User: Which surface of the target does this antibody Fv cover? The target is an acyl carrier protein from Actinomycetes.

Target sequence: MIETTLQGQAQGTVDEAVVASVRAALAAVLKRDAATITGDTRLFDDLGLDSTSVLELLLELENEIGAEFDPDDLEQRHFETVTTLSEYVTEHVSR

Starting design: VH: EVQLVQSGAEVKKPGESLKISCKGSGYDSTNIIFGWVRQMPGKGLEWMGMIFLNSGTKRYSPSFQGQVTISADKSITTAYLQWSSLKASDTAMYYCARTIYPDFVLRLDPWGQGTLVTVSS VL: DIVMTQTPLSSPVTLGQPASISCRSSQSLVNSEGNNGLSWLQQRPGQPPRLLIYKASNRASGVPDRFSGSGAGTDFTLKISRVEAEDVGVYYCMQGYSLRVTFGGGTKVEIK

Predicted starting complex, target first:
């Protein structure tokens, strides 16, 4: 799999502010230090999220970012890592 | 087993405030979500919104945004539905339900017994 | 919002005979994980709703096997193979596909 384009795209538009918001929301939901959460962190495998915690995370992110996500295209793959969730959020905050 | 017990029936006049409650018990996990559903007399079911007990995070159905307040008290595992100024059109049965999200699909089970709110002059 | 349309509005049934209730959604309820976001609820007279069927075809705990759900996508059916007196009530379909839950208008099952 080619990985270089994801990192470059994440830096190019909104990746740092969105990534910070995603890390903050995860820290709040899981009661952890945001500094221990990286872009490569796996939400299910590393952090032990279940689908209910994912729903809470989504709603916390909406509050933090001030945007509403499109519920019709929400998929488990979007919650694979902090980076993939940040990419999903970036694409959907444009409304 | 999870159980939801709601506060008793209310008879109110227009303009009065009201706060009704839904107390949960029997949970074996920490991620507790309360959903609220309205049923107007002789009508079907309407989703009002939901609240996460632990964080207080909530989301309203657009029709109910600004019309009611959903809140929770984590220490007693209780969610609330509140009006600052009741209208006759608020006359309805109000249900709470445990909301879960398995496999990215919302499900409501179990339901509370309902709280009948009657608002009349 | 996803519109849920139920037919019939009323289904009078002779005891021991089958009943069939249809629900149609304004869009597919299959999410990207392949799950149908369709539930069936039963509301007996004077009682709260009760979950009967989730994900289109799975019976909830304690629900008799005379209740079955079928369908996928936009068209769903609840069947009661042999209606009993305790089955009188209103049946609702519900979609949990989106975070804006919507319900069908209900189907009243009654004994004739």
């Amino acid at each position: 799999m080619i990985e270089t384009t994801l990192q470059g795209q994440a830096q190019g538009t909104v990746d740092e502010a969105v990534v910070a918001s995603v890390r903050a929301a995860l820290a709040a939901v899981l009661k952890r230090d945001a500094a221990t959460i990286t872009g490569d962190t796996r939400l299910f495998d590393d952090l032990g999220l279940d689908s209910t915690s994912v729903l809470e995370l989504l709603l916390e992110l909406e509050n933090e970012i001030g945007a509403e996500f499109d519920p019709d295209d929400l998929e488990q793959r979007h919650f694979e890592t902090v980076t993939t969730l940040s990419e999903y959020v970036t694409e959907h905050v444009s409304r | 087993e999870v159980q939801l017990v709601q506060s008793g029936a209310e008879v109110k006049k227009p303009g009065e405030s009201l706060k009704i409650s839904c107390k949960g018990s029997g949970y074996d996990s920490t991620n507790i979500i309360f959903g609220w559903v309205r049923q107007m007399p002789g009508k079907g079911l309407e989703w009002m919104g939901m609240i996460f007990l632990n964080s207080g995070t909530k989301r309203y159905s657009p029709s109910f945004q600004g019309q009611v307040t959903i809140s929770a008290d984590k220490s007693i595992t209780t969610a609330y539905l509140q009006w600052s100024s009741l209208k006759a059109s608020d006359t309805a049965m109000y249900y709470c339900a445990r909301t879960i999200y398995p496999d990215f699909v919302l499900r409501l089970d179990p339901w509370g017994q309902g709280t009948l709110v009657t608002v009349s002059s | 919002d996803i519109v849920m349309t139920q037919t019939p509005l009323s289904s009078p049934v002779t005891l021991g005979q089958p009943a069939s209730i249809s629900c149609r959604s304004s869009q597919s309820l299959v999410n990207s994980e392949g799950n149908n976001g369709l539930s069936w609820l039963q509301q007996r007279p004077g009682q709260p709703p009760r979950l009967l069927i989730y994900k289109a075809s799975n019976r909830a705990s304690g629900v008799p096997d005379r209740f079955s759900g079928s369908g996928a996508g936009t068209d769903f059916t609840l069947k009661i193979s042999r209606v009993e007196a305790e089955d009188v009530g209103v049946y609702y379909c519900m979609q949990g596909y989106s975070l804006r839950v919507t319900f069908g208008g209900g189907t009243k099952v009654e004994i004739k």

Model: It covers a helix bearing Thr52, Leu55, Glu56, Leu59 and Glu62, and the stretch from Glu68 to Phe79, a surface that mixes hydrophobic and acidic side chains. Binder residues carry H: for the heavy chain or L: for the light, target residues have no prefix, and numbering is sequential along each chain. All structures and binding outcomes here are computed, not measured.

User: In the starting design, H:Phe104 rests against Val54, Leu74, Glu75, Gln76 and Phe79. Can I order H:F104E without worrying about losing binding?

Model: Yes, binding is predicted to hold steady. The glutamate finds no lasting contact and the pose shifts. New hydrogen bonds from H:Asn54 to Lys31 and L:Ser32 to Asp72 may offset the losses. Only improvements carry forward, so the start remains the working design.

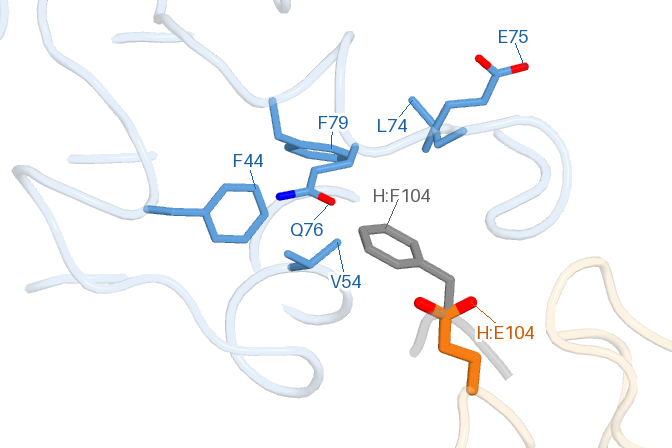
H:F104E beside Val54, Leu74 and Phe79, with the old side chain gray, the new one orange and target residues blue. Here and below, any dashes link polar atoms that lie close in one sampled model; a bond that most other predictions lack is treated as absent in the text.

User: Could H:F104S, at the same site, cost the binder some of its grip?

Model: No, the predicted grip stays as before. Serine only grazes Ser51, and H:Asn31 loses its hydrogen bonds to Asp50 and Ser53. The ring seems to contribute less than its contacts suggest.

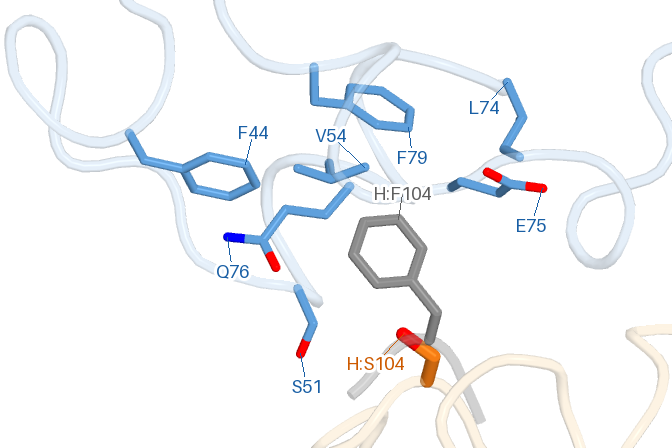
H:F104S with Ser51, Val54, Leu74 and Phe79.

User: State how H:F104H alters the interaction with the target.

Model: It leaves the modelled interaction essentially unaltered. Although aromatic, histidine does not reproduce the phenylalanine's packing and merely brushes Ser51.

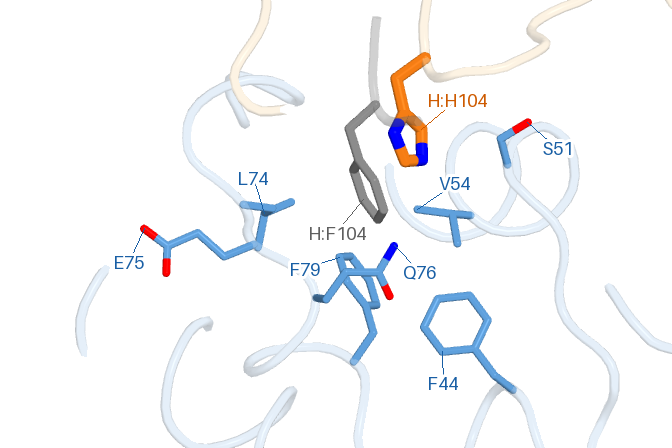
H:F104H with Ser51, Leu74, Gln76 and Phe79.

User: H:Asn31 hydrogen-bonds to Asp50 and Ser53 and lies against Thr52. Would H:N31H be a step backward?

Model: No, the prediction is more like standing still. Histidine gives up Asp50 but keeps the Thr52 contact and the Ser53 bond, which may make it an adequate substitute.

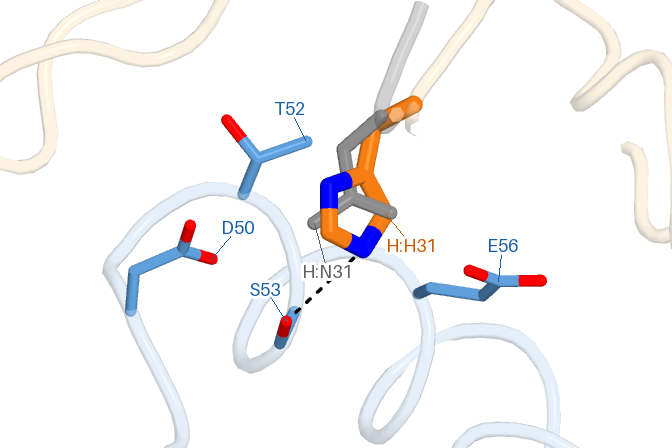
H:N31H with Asp50, Thr52, Ser53 and Glu56.

User: H:Arg59 touches Leu59 and forms salt bridges with Glu62 and Glu68. Can I order H:R59H + H:F104L, again replacing that ring, without losing binding?

Model: Yes, binding is expected to hold. H:His59 lacks the salt bridges but still meets Leu59 and hydrogen-bonds to Glu62, while H:Leu104 skims Val54 and Leu74. A new bond from H:Thr57 to Glu56 may help compensate.

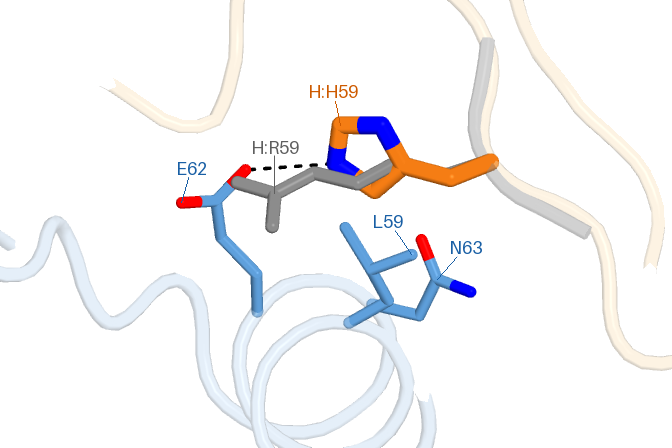
H:R59H with Leu59, Glu62 and Asn63, the old binder overlaid on the new pose.

User: H:Asp103 lightly touches Ser51, as H:Leu106 does Leu55. Could H:D103P + H:L106I loosen the grip?

Model: No, the computed grip is about the same. Proline stays at the fringe of Ser51, and isoleucine has no stable partner. Probably neither original residue has much contact to lose.

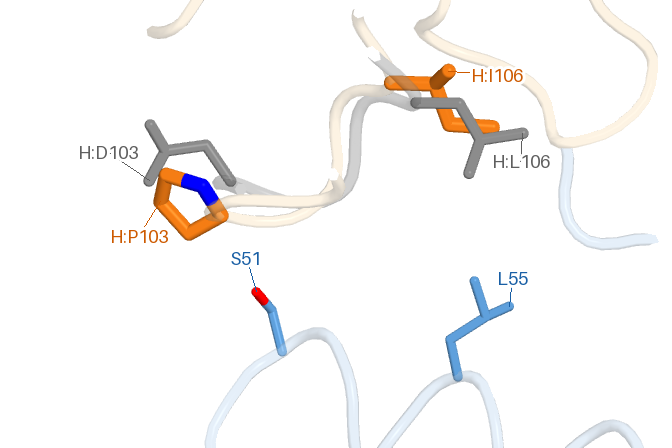
H:D103P + H:L106I with Ser51 and Leu55.

User: Returning to H:Phe104 and its patch around Leu74, state how H:F104N alters the interaction.

Model: Its predicted strength is about unchanged. Asparagine makes no persistent contact and the pose moves, so the ring may influence how the binder sits more than how well it holds.

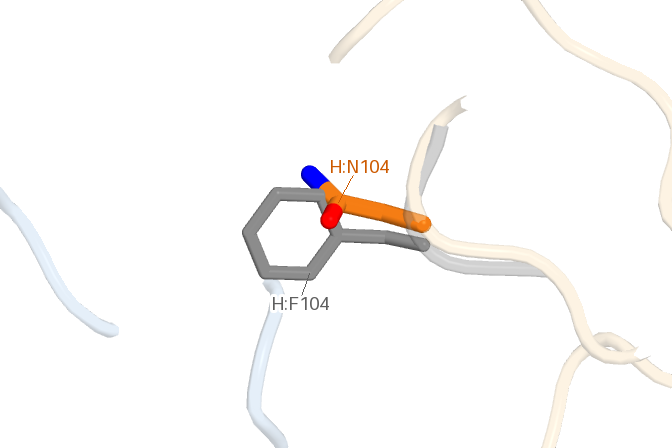
H:F104N, the old binder overlaid on the new pose, with no target residue near enough to draw.

User: Would H:F104T be a step backward?

Model: No, it is predicted to stand level. Threonine just reaches Ser51, and new backbone hydrogen bonds from H:Pro102 to Ser51 and L:Ser32 to Asp72 may balance the lost packing.

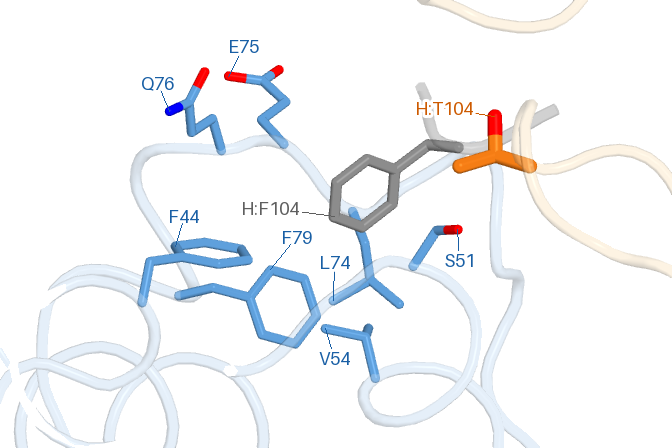
H:F104T with Ser51, Val54, Leu74 and Phe79.

User: L:Glu33 bonds to the Gln76 backbone but sits near the like-charged Glu75. Can I order H:F104L + L:E33Y without losing binding?

Model: Yes, predicted binding holds steady. Leucine settles against Phe44 and Ser51, while tyrosine grazes Phe44 and Phe79. Relief of the repulsion may cancel the lost hydrogen bond, though the paired edits leave that uncertain.

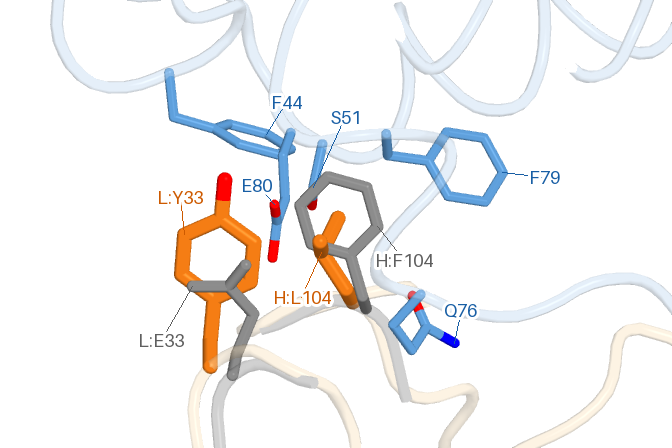
H:F104L + L:E33Y with Phe44, Ser51, Gln76 and Phe79, the old binder overlaid on the new pose.

User: L:Gln27 has no consistent target contact. Could L:Q27H cost some grip?

Model: No, the modelled grip stays as before. Histidine only brushes Asp72, probably too peripheral a contact to matter. The working design is still the start.

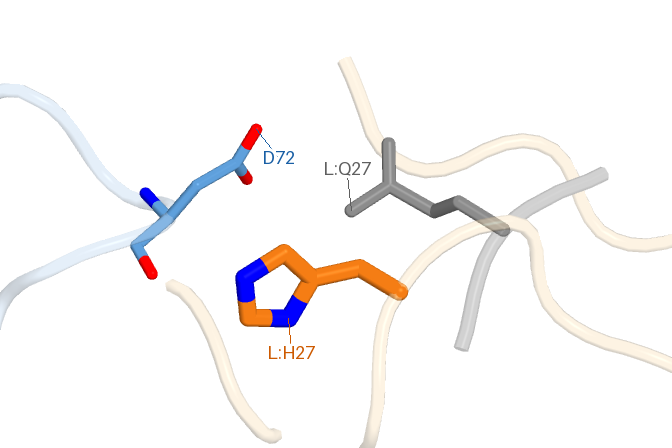
L:Q27H with Asp72.

User: H:Thr30 has no stable target partner, and L:Ser32 leans on Glu75. State how H:T30D + L:S32G alters the interaction.

Model: The predicted interaction is enhanced, and both edits enter the working design. L:Gly32 forms a backbone-to-backbone hydrogen bond with Leu74, while H:Asp30 remains unengaged. Elsewhere, H:Tyr101 gains packing against Val54 and Leu58, and H:Met50 against Leu59, although hydrogen bonds to Ser53 and Glu60 disappear. Lacking a side chain, glycine may let the loop approach more closely, but this step cannot assign credit to either edit.

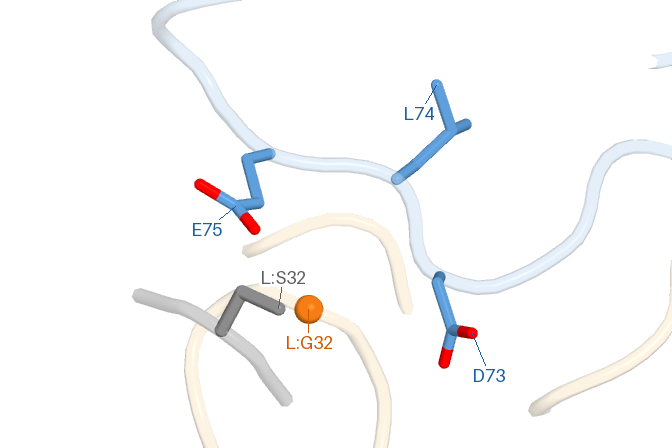
L:S32G with Asp73, Leu74 and Glu75.

User: H:Pro102 makes no lasting contact in that design. Would H:P102E be a step backward?

Model: No, it is a predicted step forward, and it joins the working design. The glutamate has no steady partner either. L:Leu99 gains contact with Leu59 and L:Ser98 loses a bond to Asp70, which does not clearly explain the result. Removing proline's backbone constraint might let CDR-H3 settle better.

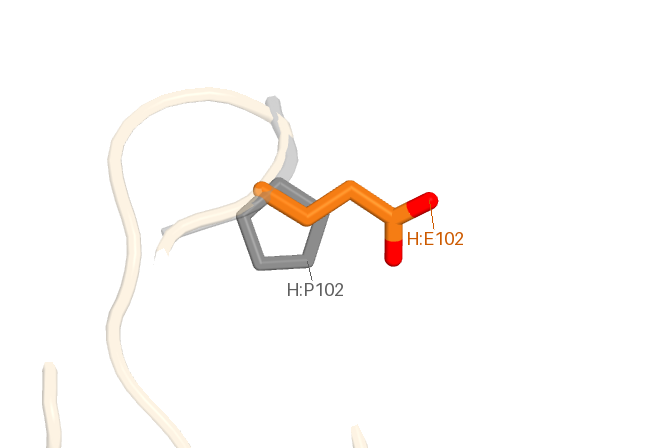
H:P102E, with no target residue near enough to draw.

User: L:Gly32 now bonds backbone to backbone with Pro71, which L:Ser98 grazes. Can I order L:G32V + L:S98M without losing binding?

Model: No, binding is predicted to drop, so neither edit is kept. Valine meets Glu75 and methionine lies against Pro71 and Leu74, but the backbone bond is gone, as is the contact between H:Tyr101 and Leu58. Branched valine may disfavor the loop shape that glycine allows, though methionine could share the blame.

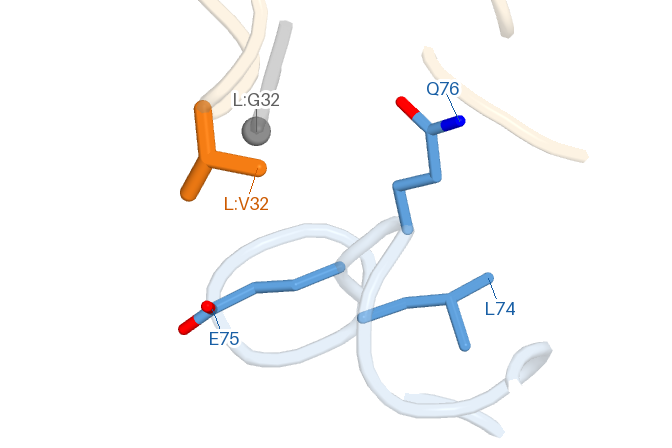
L:G32V with Leu74, Glu75 and Gln76, the old binder overlaid on the new pose.

User: H:Tyr101 sits against Val54, Leu55 and Leu58. Could H:Y101W cost some grip?

Model: No, the expected grip is much the same, and tyrosine stays. Tryptophan keeps Leu55 and Leu58, reaches Leu74 and hydrogen-bonds with Ser51, but leaves Val54. Either large aromatic seems able to cover this hydrophobic patch.

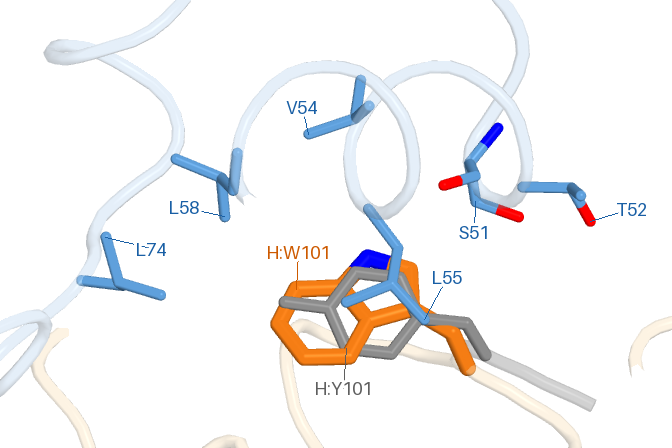
H:Y101W with Ser51, Val54, Leu55, Leu58 and Leu74.

User: H:Leu53 has no persistent contact, and L:Leu99 rests on Leu55 and Leu59. State how H:L53D + L:L99H alters the interaction.

Model: The computed interaction is enhanced, and both edits carry forward. L:His99 retains those leucines, adds Leu58 and hydrogen-bonds to Glu62, so a ring with polar nitrogens plausibly suits this border between hydrophobic and acidic surface. H:Asp53 has no stable partner, but its neighbor H:Asn54 now bonds to Glu56 and the Val29 backbone, and H:Asn31 also bonds to Glu56. Either edit, or both, could account for the gain.

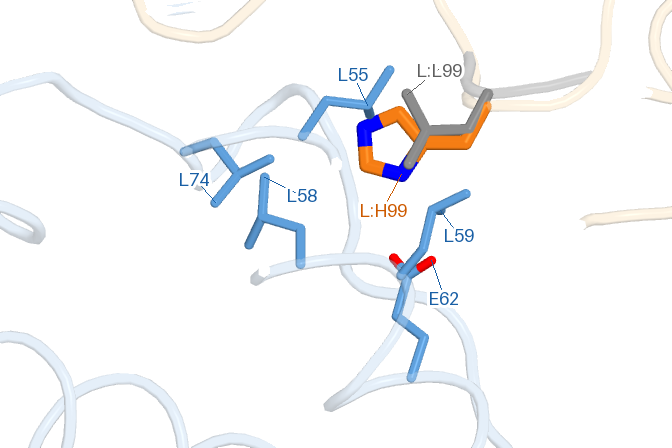
L:L99H with Leu55, Leu58, Leu59 and Glu62.

User: Besides bonding to Glu56, H:Asn31 touches Thr52, while L:Val30 skims Asp72. Would H:N31L + L:V30Y be a step backward?

Model: Yes, predicted binding worsens, and the working design stands. Leucine keeps Thr52, but its side chain cannot hydrogen-bond to Glu56, and tyrosine still only skims Asp72. The bonds from H:Asn54 to Val29 and from the H:Ser55 backbone to Glu56 also vanish. Disruption of this polar network is a likely cause, although neither edit is tested alone.

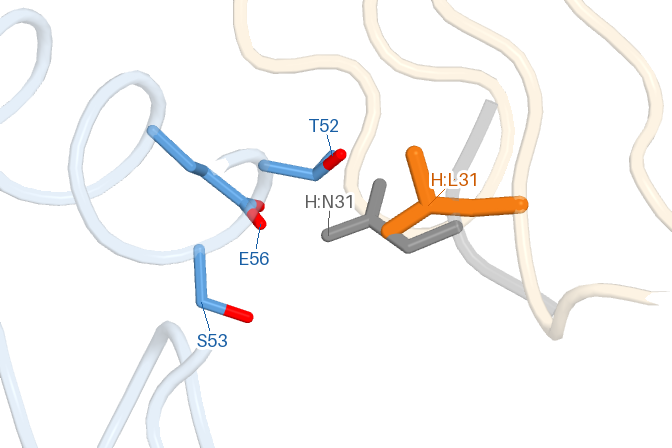
H:N31L with Thr52, Ser53 and Glu56.

User: L:Gly32 still has its backbone bond to Pro71. Can I order L:G32F alone without losing binding?

Model: No, binding is expected to fall, so glycine stays. The new ring lies against Leu74, Glu75 and Gln76, but the Pro71 bond is lost and H:Phe104 no longer meets Glu75 or Gln76. As with the valine step, this suggests that close backbone approach is worth more here than added side-chain packing.

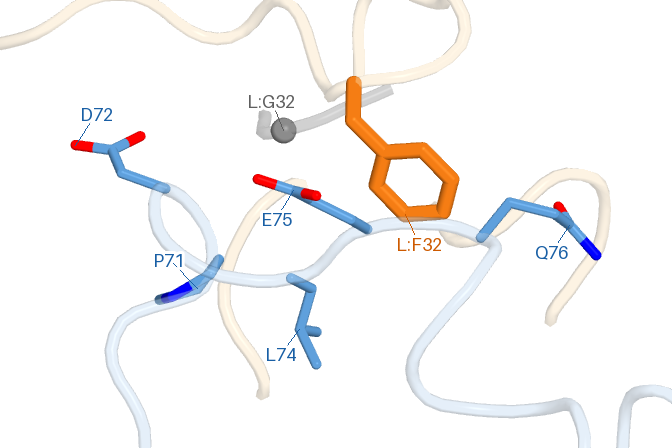
L:G32F with Pro71, Leu74, Glu75 and Gln76.

User: Which design is best overall?

Model: The one carrying H:T30D + H:L53D + H:P102E + L:S32G + L:L99H. It is predicted to bind far better than the start, and its interface is modelled with confidence.

Final design: VH: EVQLVQSGAEVKKPGESLKISCKGSGYDSDNIIFGWVRQMPGKGLEWMGMIFDNSGTKRYSPSFQGQVTISADKSITTAYLQWSSLKASDTAMYYCARTIYEDFVLRLDPWGQGTLVTVSS VL: DIVMTQTPLSSPVTLGQPASISCRSSQSLVNGEGNNGLSWLQQRPGQPPRLLIYKASNRASGVPDRFSGSGAGTDFTLKISRVEAEDVGVYYCMQGYSHRVTFGGGTKVEIK

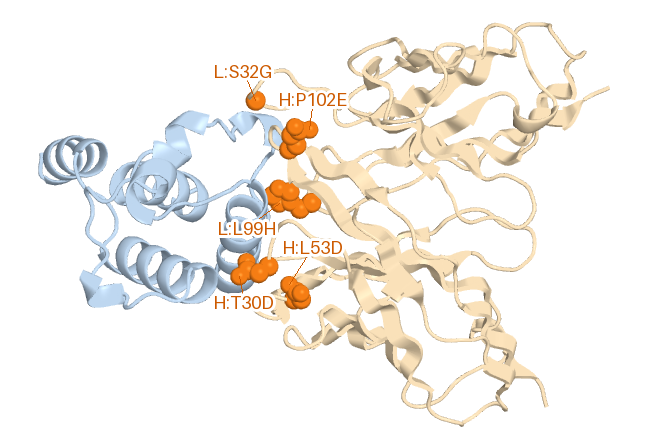
The whole final complex, with the target pale blue, the binder pale orange and side chains that differ from the start as orange spheres.

User: What does this target want from a binder?

Model: The predictions favor hydrophobic cover over the helix around Leu55 and Leu59, supplied by H:Met50, H:Phe52, a large aromatic at H:101 and L:His99, which also bonds to Glu62. Around that core they favor polar partners for the acidic residues: H:Asn31, H:Asn54 and H:Ser55 for Glu56, and H:Thr57 for Glu60. H:Arg59 and L:Arg100 form salt bridges with Glu68, although a variant with H:His59 fares about as well.

They also favor glycine at L:32, where the backbones meet, and glutamate over proline at H:102, for reasons the contacts leave open. The aspartates at H:30 and H:53 accompany gains, but their own contributions are unknown. H:104 tolerates every replacement tried on the starting design, with no predicted benefit. The changes to avoid are bulky side chains at L:32 and, less certainly, a nonpolar residue at H:31 that gives up the bond to Glu56.